# Fitting a nanobody to an IS110-like transposase domain

A binder at this site must cover a greasy patch while satisfying the polar groups around it. The target is an IS110-like transposase N-terminal domain-containing protein from Capnocytophaga. Its Phe17 and Ile26 offer hydrophobic surface on strands, bordered by His47, a loop bearing Lys24, and a helix carrying Lys37, Asn40 and Thr41.

Target sequence: MSYVGVDISKDSFVVAFSSASKSKTITYQNDDKGIEKFINTLDKEQHHCVMEATGNYGVNLLYHLCEQEIKVSLINPKQSNFLSKMKLSTAKTDNKDARLLVEYGEKNES

Starting nanobody: EVQLVESGGGVVQPGGSLRLSCVASRITIAGDPMAWYRQTPGNQRDWLATIFDEDFIYYADSVKGRFTVSRDNAKNTVYLQMNSLRPEDTALYYCRDADYNYWGQGTLVTVSS

Computed backbone of the complex, before any changes:
């Protein structure tokens, strides 16, 4: 099972894939075309998306992910903030980072 | 018309190796996520691996450590190196451009003693 962190914004979303090597991010447009491109890189048996449960910006993506039977875990801001604090040495405070969501999925796997 | 053409399939003994090629025409695949799938009769296509770039490749658990994906953008080609082949790897193998959702016609791999 490979986790995919998804950081949603109004006009785009950023994804990070769990990998054995260096994590990179890819940005997609937050519209039907960009969502389709993202979904074409996923496999329902192998991938599990992790997203923060926020606002309306992720509703369209979530609908399409569910329609394609891609497993999705929604986390609340409290859980995201806790993950950010565990990485205190960076002084990073943005708990919506797609890489943090991948780490959440990996650490809570079991 | 846009075409992805797989080649390199054939008959091989268990434990053997094959390298598949996927050559694109009328589309430039550089920068596109490219994937390999396989299909056995009566079943849906199984995802095997996706390459985003040379540092960003991921594999299905069933082939991890045995199969390697690479690309040569100058030749507009993606490769699948298959090692330690098993009878259960017998299938029709497809490549796919995930950005445009193009599929090849497939190349047959048969692993039998």
């Amino acid at each position: 099972m490979s986790y995919v962190g998804v950081d949603i914004s109004k006009d785009s979303f950023v994804v990070a894939f769990s990998s054995a090597s260096k994590s990179k991010t890819i940005t997609y447009q937050n519209d039907d075309k960009g969502i389709e491109k993202f979904i074409n890189t996923l496999d329902k048996e192998q991938h599990h998306c992790v997203m923060e449960a926020t606002g309306n910006y992720g509703v369209n993506l979530l609908y399409h992910l569910c329609e394609q039977e891609i497993k999705v875990s929604l986390i609340n801001p409290k859980q995201s903030n806790f993950l950010s604090k565990m990485k205190l040495s960076t002084a990073k405070t943005d708990n919506k980072d797609a890489r943090l969501l991948v780490e959440y999925g990996e650490k809570n796997e079991s | 018309e846009v075409q992805l053409v797989e080649s390199g399939g054939g008959v091989v003994q268990p434990g053997g190796s094959l390298r598949l090629s996927c050559v694109a025409s009328r589309i430039t695949i550089a920068g596109d996520p490219m994937a390999w799938y396989r299909q056995t009769p009566g079943n849906q296509r199984d995802w095997l691996a996706t390459i985003f770039d040379e540092d960003f490749i991921y594999y299905a658990d069933s082939v991890k450590g045995r199969f390697t994906v690479s690309r040569d953008n100058a030749k507009n080609t993606v490769y699948l190196q298959m090692n330690s082949l098993r009878p259960e790897d017998t299938a029709l193998y497809y490549c796919r451009d995930a950005d445009y959702n193009y599929w090849g016609q497939g190349t047959l791999v048969t692993v039998s003693s």

All structures and outcomes here are computed rather than measured, so every binding effect is a prediction. Numbering is sequential along each chain, not an antibody scheme. Changes are always in the binder, and each design is compared with the incumbent, the best so far.

## Design 1

The binder with aspartate 53 to asparagine and tyrosine 58 to phenylalanine is predicted to underperform the incumbent badly. In CDR2, Asp53 forms a salt bridge with target Lys24, while Tyr58 rests against target Phe17 and His47 and hydrogen-bonds to the Thr41 backbone. Removing the charge and the hydroxyl could cost both polar links, but no reliable pose shows this.

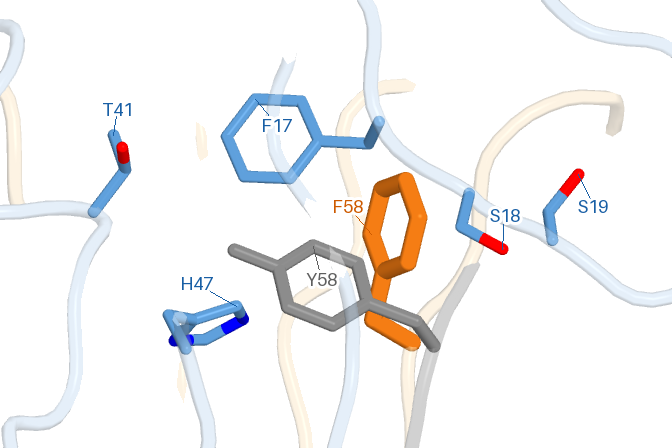
Tyrosine 58 to phenylalanine, overlaid on the incumbent's pose near Phe17, Thr41 and His47, with the old side chain gray, the new orange and target residues blue. In every panel, a dashed line is a polar contact in that particular model; the text goes by what most predictions agree on, which may be fewer bonds.

## Design 2

The form with aspartate 55 to asparagine and tyrosine 58 to phenylalanine is expected to grip far less tightly. Asp55 only grazes the target's Lys24 loop. The hydroxyl lost again at 58 is a suspect, though the placement is uncertain and neither change is isolated.

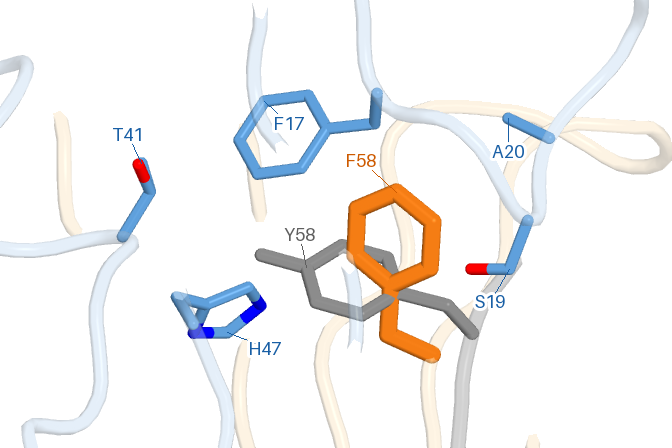
Tyrosine 58 to phenylalanine near target Phe17, Thr41 and His47.

## Design 3

There is reason to expect that phenylalanine 52 to leucine with tyrosine 58 to glutamate weakens binding. Phe52, also in CDR2, covers target Phe17, Ile26 and Thr41. Leucine offers less surface, and glutamate may put its charge in an awkward spot; the pose is too doubtful to tell.

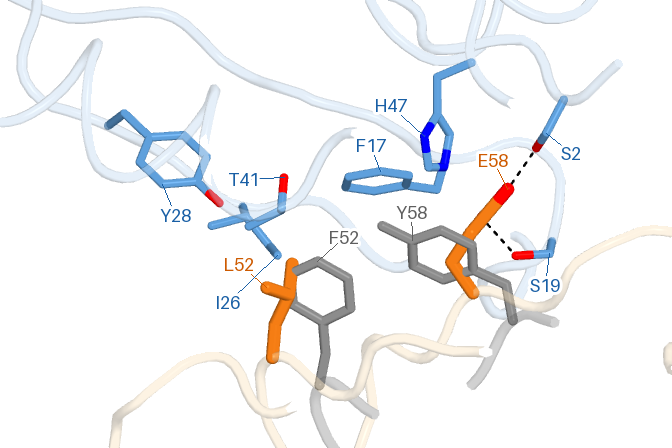
Phenylalanine 52 to leucine and tyrosine 58 to glutamate near target Phe17, Ile26 and His47.

## Design 4

With phenylalanine 52 to tyrosine and phenylalanine 56 to tyrosine, the predicted interface is much worse than the incumbent's. Both original rings lie against target Phe17 and Ile26. No dependable pose emerges, but hydroxyls buried there might lose water without gaining partners.

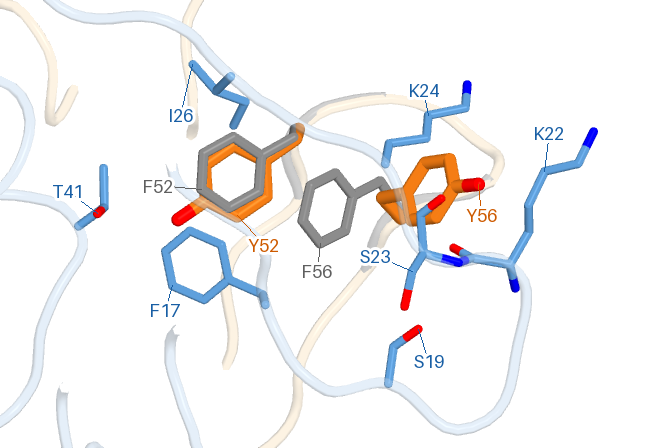
Phenylalanines 52 and 56 to tyrosine, overlaid on the incumbent's pose near target Phe17, Lys24 and Ile26.

## Design 5

Prediction places aspartate 53 to tryptophan with arginine 96 to serine far below the incumbent. In CDR3, Arg96 lies against target Asn40 and hydrogen-bonds to its side chain and backbone. Serine probably cannot reach that far, and tryptophan cannot form the Lys24 salt bridge. The placement is unresolved.

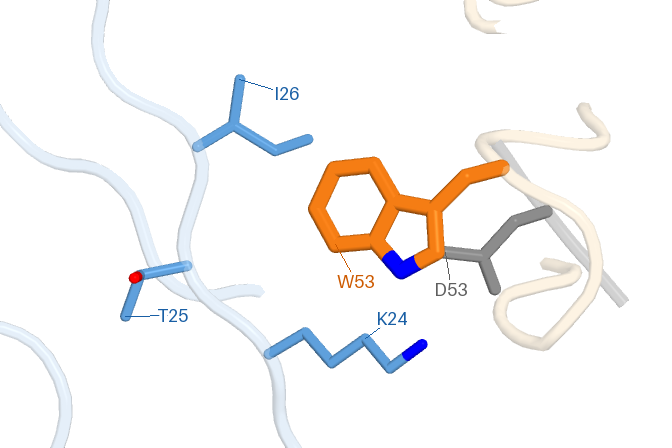
Aspartate 53 to tryptophan, overlaid on the incumbent's pose near target Lys24 and Ile26.

## Design 6

The binder with aspartate 55 to proline and asparagine 101 to tyrosine is predicted to fall far short of the incumbent. Asp55 and CDR3's Asn101 only brush the target, so their contacts do not explain this. With no trustworthy pose, distortion of CDR2 by proline remains a guess.

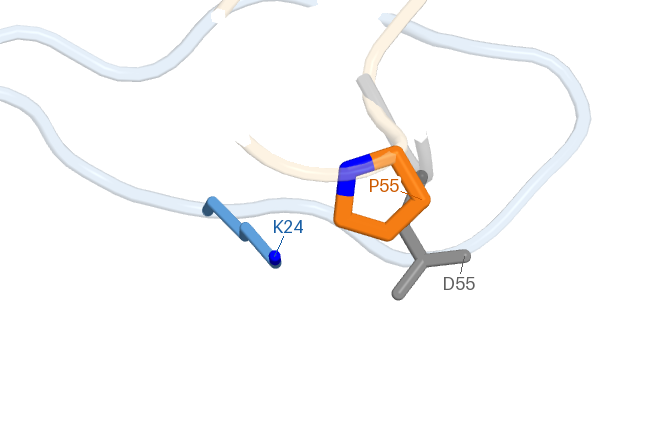
Aspartate 55 to proline, overlaid on the incumbent's pose near target Lys24.

## Design 7

The form with aspartate 53 to asparagine and arginine 96 to glutamate should grip far less tightly, by prediction. Its pose is uncertain, but asparagine lacks the charge that attracts target Lys24, and glutamate cannot donate arginine's hydrogen bonds to target Asn40.

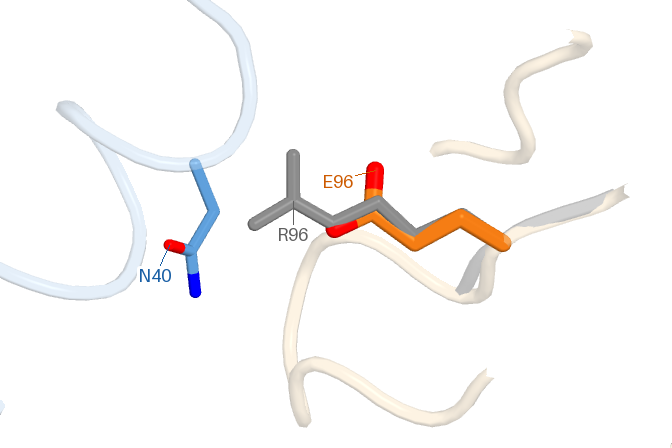
Arginine 96 to glutamate, overlaid on the incumbent's pose near target Asn40.

## Design 8

Tyrosine 58 to serine with arginine 96 to threonine is expected to make binding much weaker. These short hydroxyl side chains may fall short of target Thr41 and Asn40, respectively, though no firm pose confirms it.

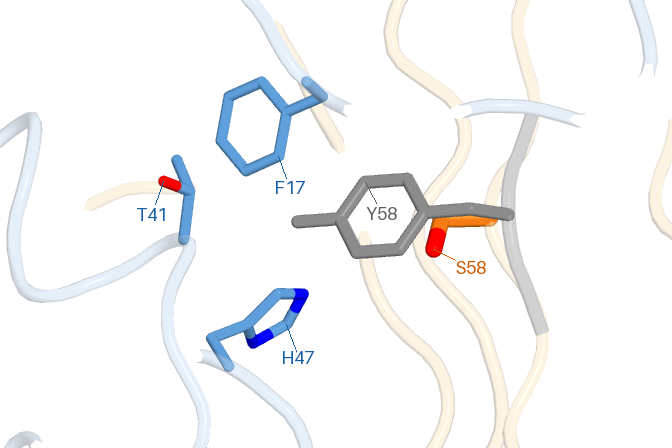
Tyrosine 58 to serine, overlaid on the incumbent's pose near target Phe17, Thr41 and His47.

## Design 9

For phenylalanine 56 to tyrosine with asparagine 101 to aspartate, the modelled interface is likely worse than the incumbent's. Phe56 touches target Phe17, Lys24 and Ile26, where a hydroxyl may be unwelcome. Asn101 has little contact to lose, but the doubtful pose leaves either change open to blame.

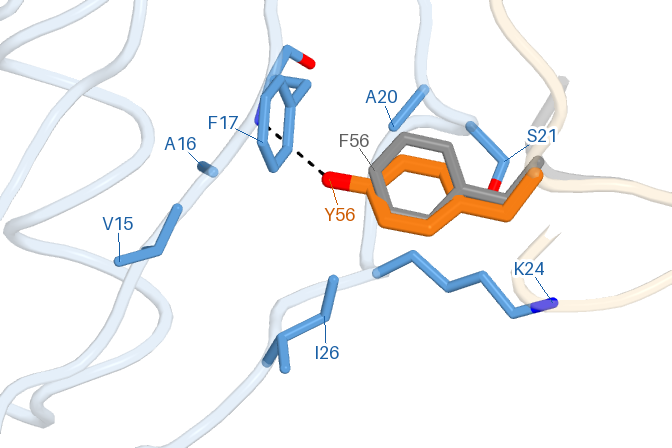
Phenylalanine 56 to tyrosine near target Phe17, Lys24 and Ile26.

## Design 10

Modelling puts phenylalanine 56 to asparagine with tyrosine 58 to phenylalanine far below the incumbent and finds no convincing pose. A polar amide probably suits target Ile26 poorly, and position 58 again loses its hydrogen-bonding group.

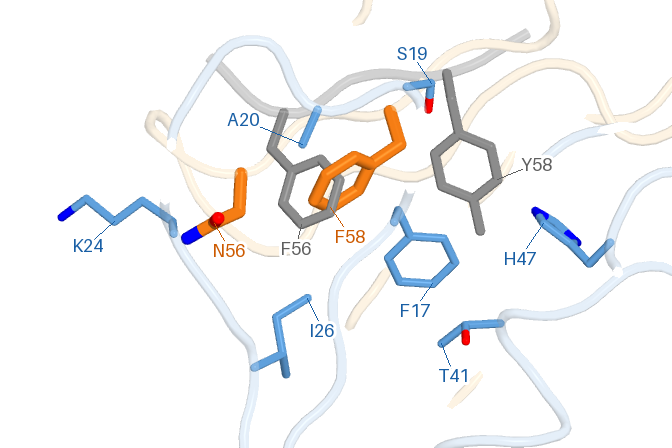
Phenylalanine 56 to asparagine and tyrosine 58 to phenylalanine near target Phe17, Ile26 and His47.

## Design 11

The binder with aspartate 53 to glutamate and arginine 96 to leucine is predicted to trail the incumbent by a wide margin. Glutamate keeps the charge facing target Lys24, whereas leucine's side chain cannot hydrogen-bond to target Asn40. That casts suspicion on position 96, although the placement is unreliable and glutamate's extra length could matter.

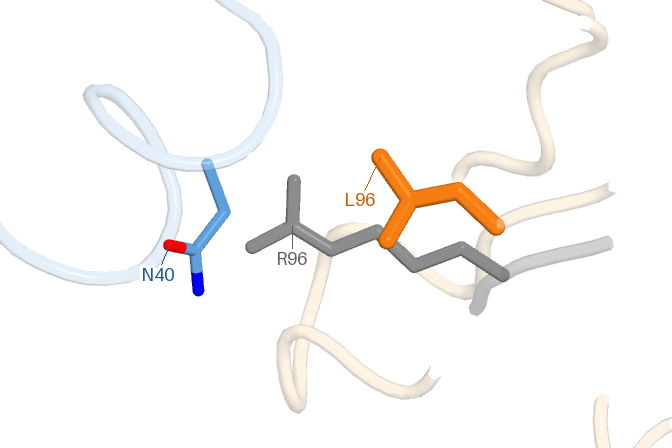
Arginine 96 to leucine near target Asn40.

## Design 12

The form with phenylalanine 52 to glutamine and arginine 96 to methionine has a much looser predicted grip and no settled pose. Glutamine brings polarity to the target's hydrophobic patch. Methionine is long and flexible like arginine, but lacks its donors for target Asn40.

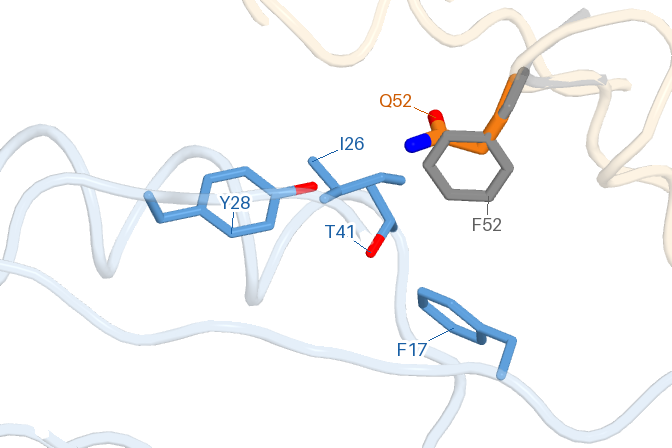
Phenylalanine 52 to glutamine, overlaid on the incumbent's pose near target Phe17, Ile26 and Thr41.

## Design 13

There is reason to expect that proline 33 to alanine with phenylalanine 56 to leucine strengthens binding. In CDR1, Ala33 only skims target Thr41, which proline pressed against. Leu56 keeps target Lys24 and Ile26 but gives up Phe17. Framework Trp47 gains a backbone hydrogen bond to target Gln46.

Smaller side chains may let the nanobody settle differently, though neither change can be credited alone. This design becomes the incumbent.

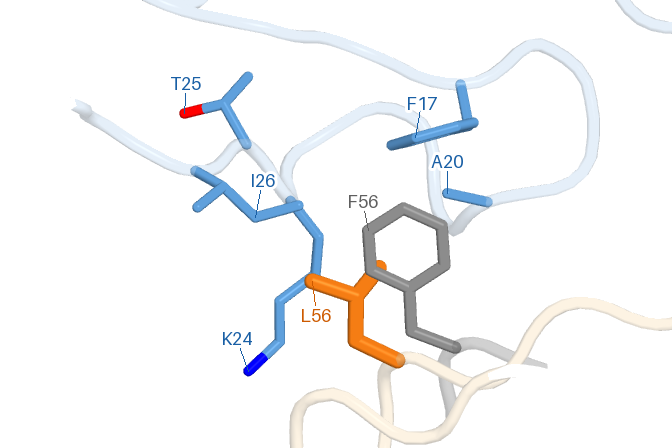
Phenylalanine 56 to leucine near target Phe17, Lys24 and Ile26.

## Design 14

With tyrosine 58 to phenylalanine and alanine 98 to glutamine, the computed interface is far worse than the incumbent's, and the pose is unclear. Tyr58 now lies against target Phe17, Ser19 and Ala20, so the earlier Thr41 bond cannot explain the loss. Ala98, in CDR3, sits against target Asn40 and hydrogen-bonds to it through the binder's backbone; glutamine might crowd that fit.

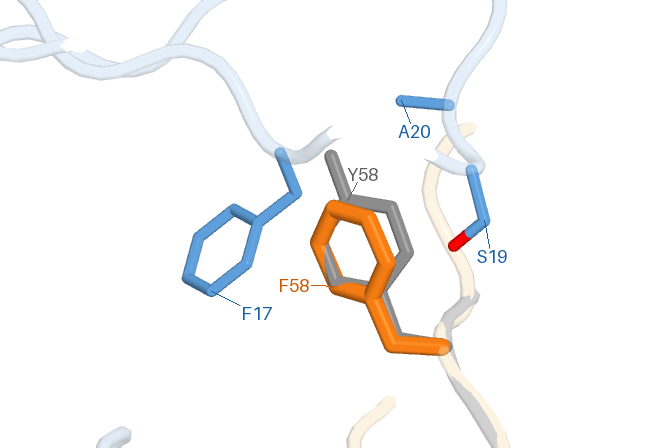
Tyrosine 58 to phenylalanine, overlaid on the incumbent's pose near target Phe17, Ser19 and Ala20.

## Design 15

Prediction places tyrosine 58 to aspartate with asparagine 101 to aspartate far above the incumbent. Asp58 trades ring packing for hydrogen bonds to target Ser19 and His47, while position 101 eases away from target Asn40. Trp47 loses its backbone bond to target Gln46, but framework Asp61 gains one and Ala60 packs against that same residue.

A short carboxylate seems to suit the polar rim, where glutamate may be too long and serine too weak an acceptor. Those variants had different accompanying changes, however, and Asp101 may contribute here. Both aspartates carry forward in the new incumbent.

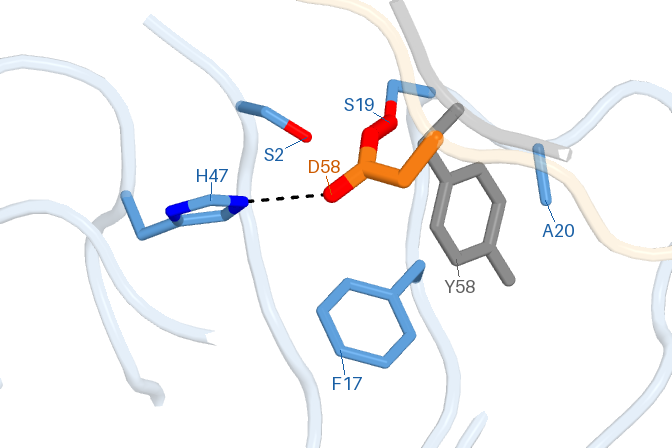
Tyrosine 58 to aspartate near target Phe17, Ser19 and His47.

## Design 16

The binder with leucine 56 to isoleucine and tyrosine 59 to methionine is predicted to roughly match the incumbent. Ile56 retains target Lys24 and Ile26 but loses Ala20, and Met59, like tyrosine, hardly meets target Ser19. Binder Glu54 gains a salt bridge to Lys24 as Ala60 leaves target Gln46. These shifts may cancel, and the incumbent stays.

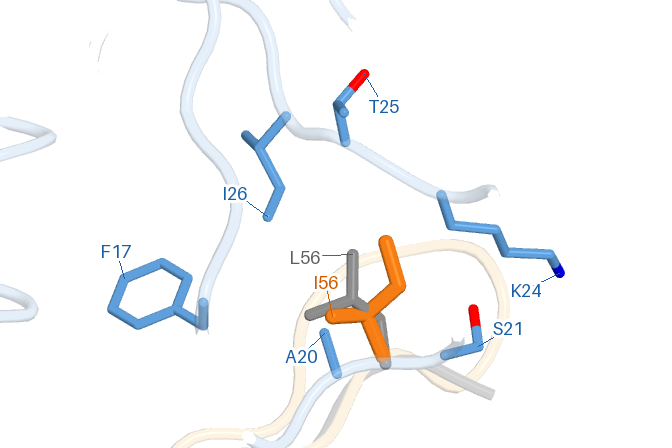
Leucine 56 to isoleucine near target Ala20, Lys24 and Ile26.

## Design 17

The form with phenylalanine 52 to glutamate and isoleucine 57 to leucine is expected to grip far less tightly. Ile57 makes only glancing contact with target Ser19 and Ala20. A charge against target Phe17 and Ile26 is the likelier cause, although no secure pose supports it.

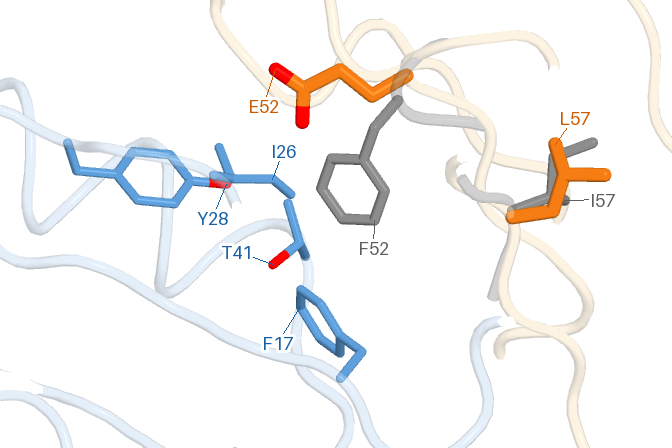
Phenylalanine 52 to glutamate and isoleucine 57 to leucine, overlaid on the incumbent's pose near target Phe17, Ile26 and Thr41.

## Design 18

Phenylalanine 52 to valine with arginine 96 to serine is predicted to make binding much weaker, leaving the placement in doubt. Valine is probably too small to span target Phe17, Ile26 and Thr41, and serine too short to replace arginine at target Asn40.

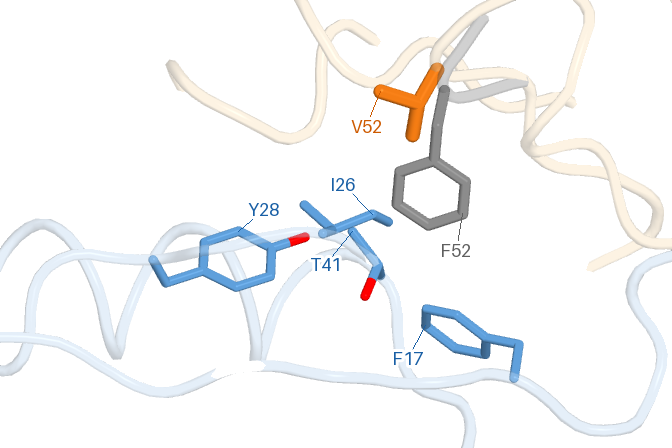
Phenylalanine 52 to valine, overlaid on the incumbent's pose near target Phe17, Ile26 and Thr41.

## What this target wants

Design 15 is the best overall, with a confidently modelled interface and far better predicted binding than the start. It carries Ala33, Leu56, Asp58 and Asp101.

Final nanobody: EVQLVESGGGVVQPGGSLRLSCVASRITIAGDAMAWYRQTPGNQRDWLATIFDEDLIDYADSVKGRFTVSRDNAKNTVYLQMNSLRPEDTALYYCRDADYDYWGQGTLVTVSS

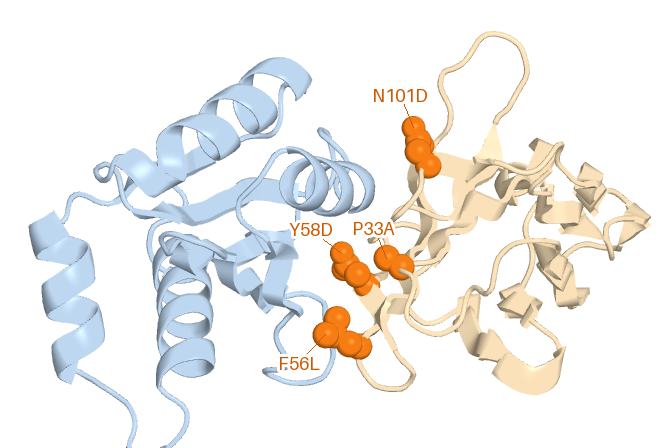
The final complex, with the target pale blue, the binder pale orange and side chains that differ from the start as orange spheres.

The predictions favor a hydrophobic center: phenylalanine at 52 over target Phe17, Ile26 and Thr41, and leucine or isoleucine at 56 against Lys24 and Ile26. Around it, they favor aspartate at 58 for target Ser19 and His47, and an acidic CDR2 residue for Lys24, a role Asp55 fills in the final model.

On the target's helix, Arg96 and the small Ala98 hold Asn40 while Asp99 rests against Lys37. The framework contributes too, with Trp47 against target Asp43, Gln46 and His47, and Ala60 and Asp61 at Gln46.

The predictions argue against replacing Phe52 or Arg96, adding polar groups at 56, or using phenylalanine at 58. Because every change comes paired with another, these are recurring patterns rather than isolated effects.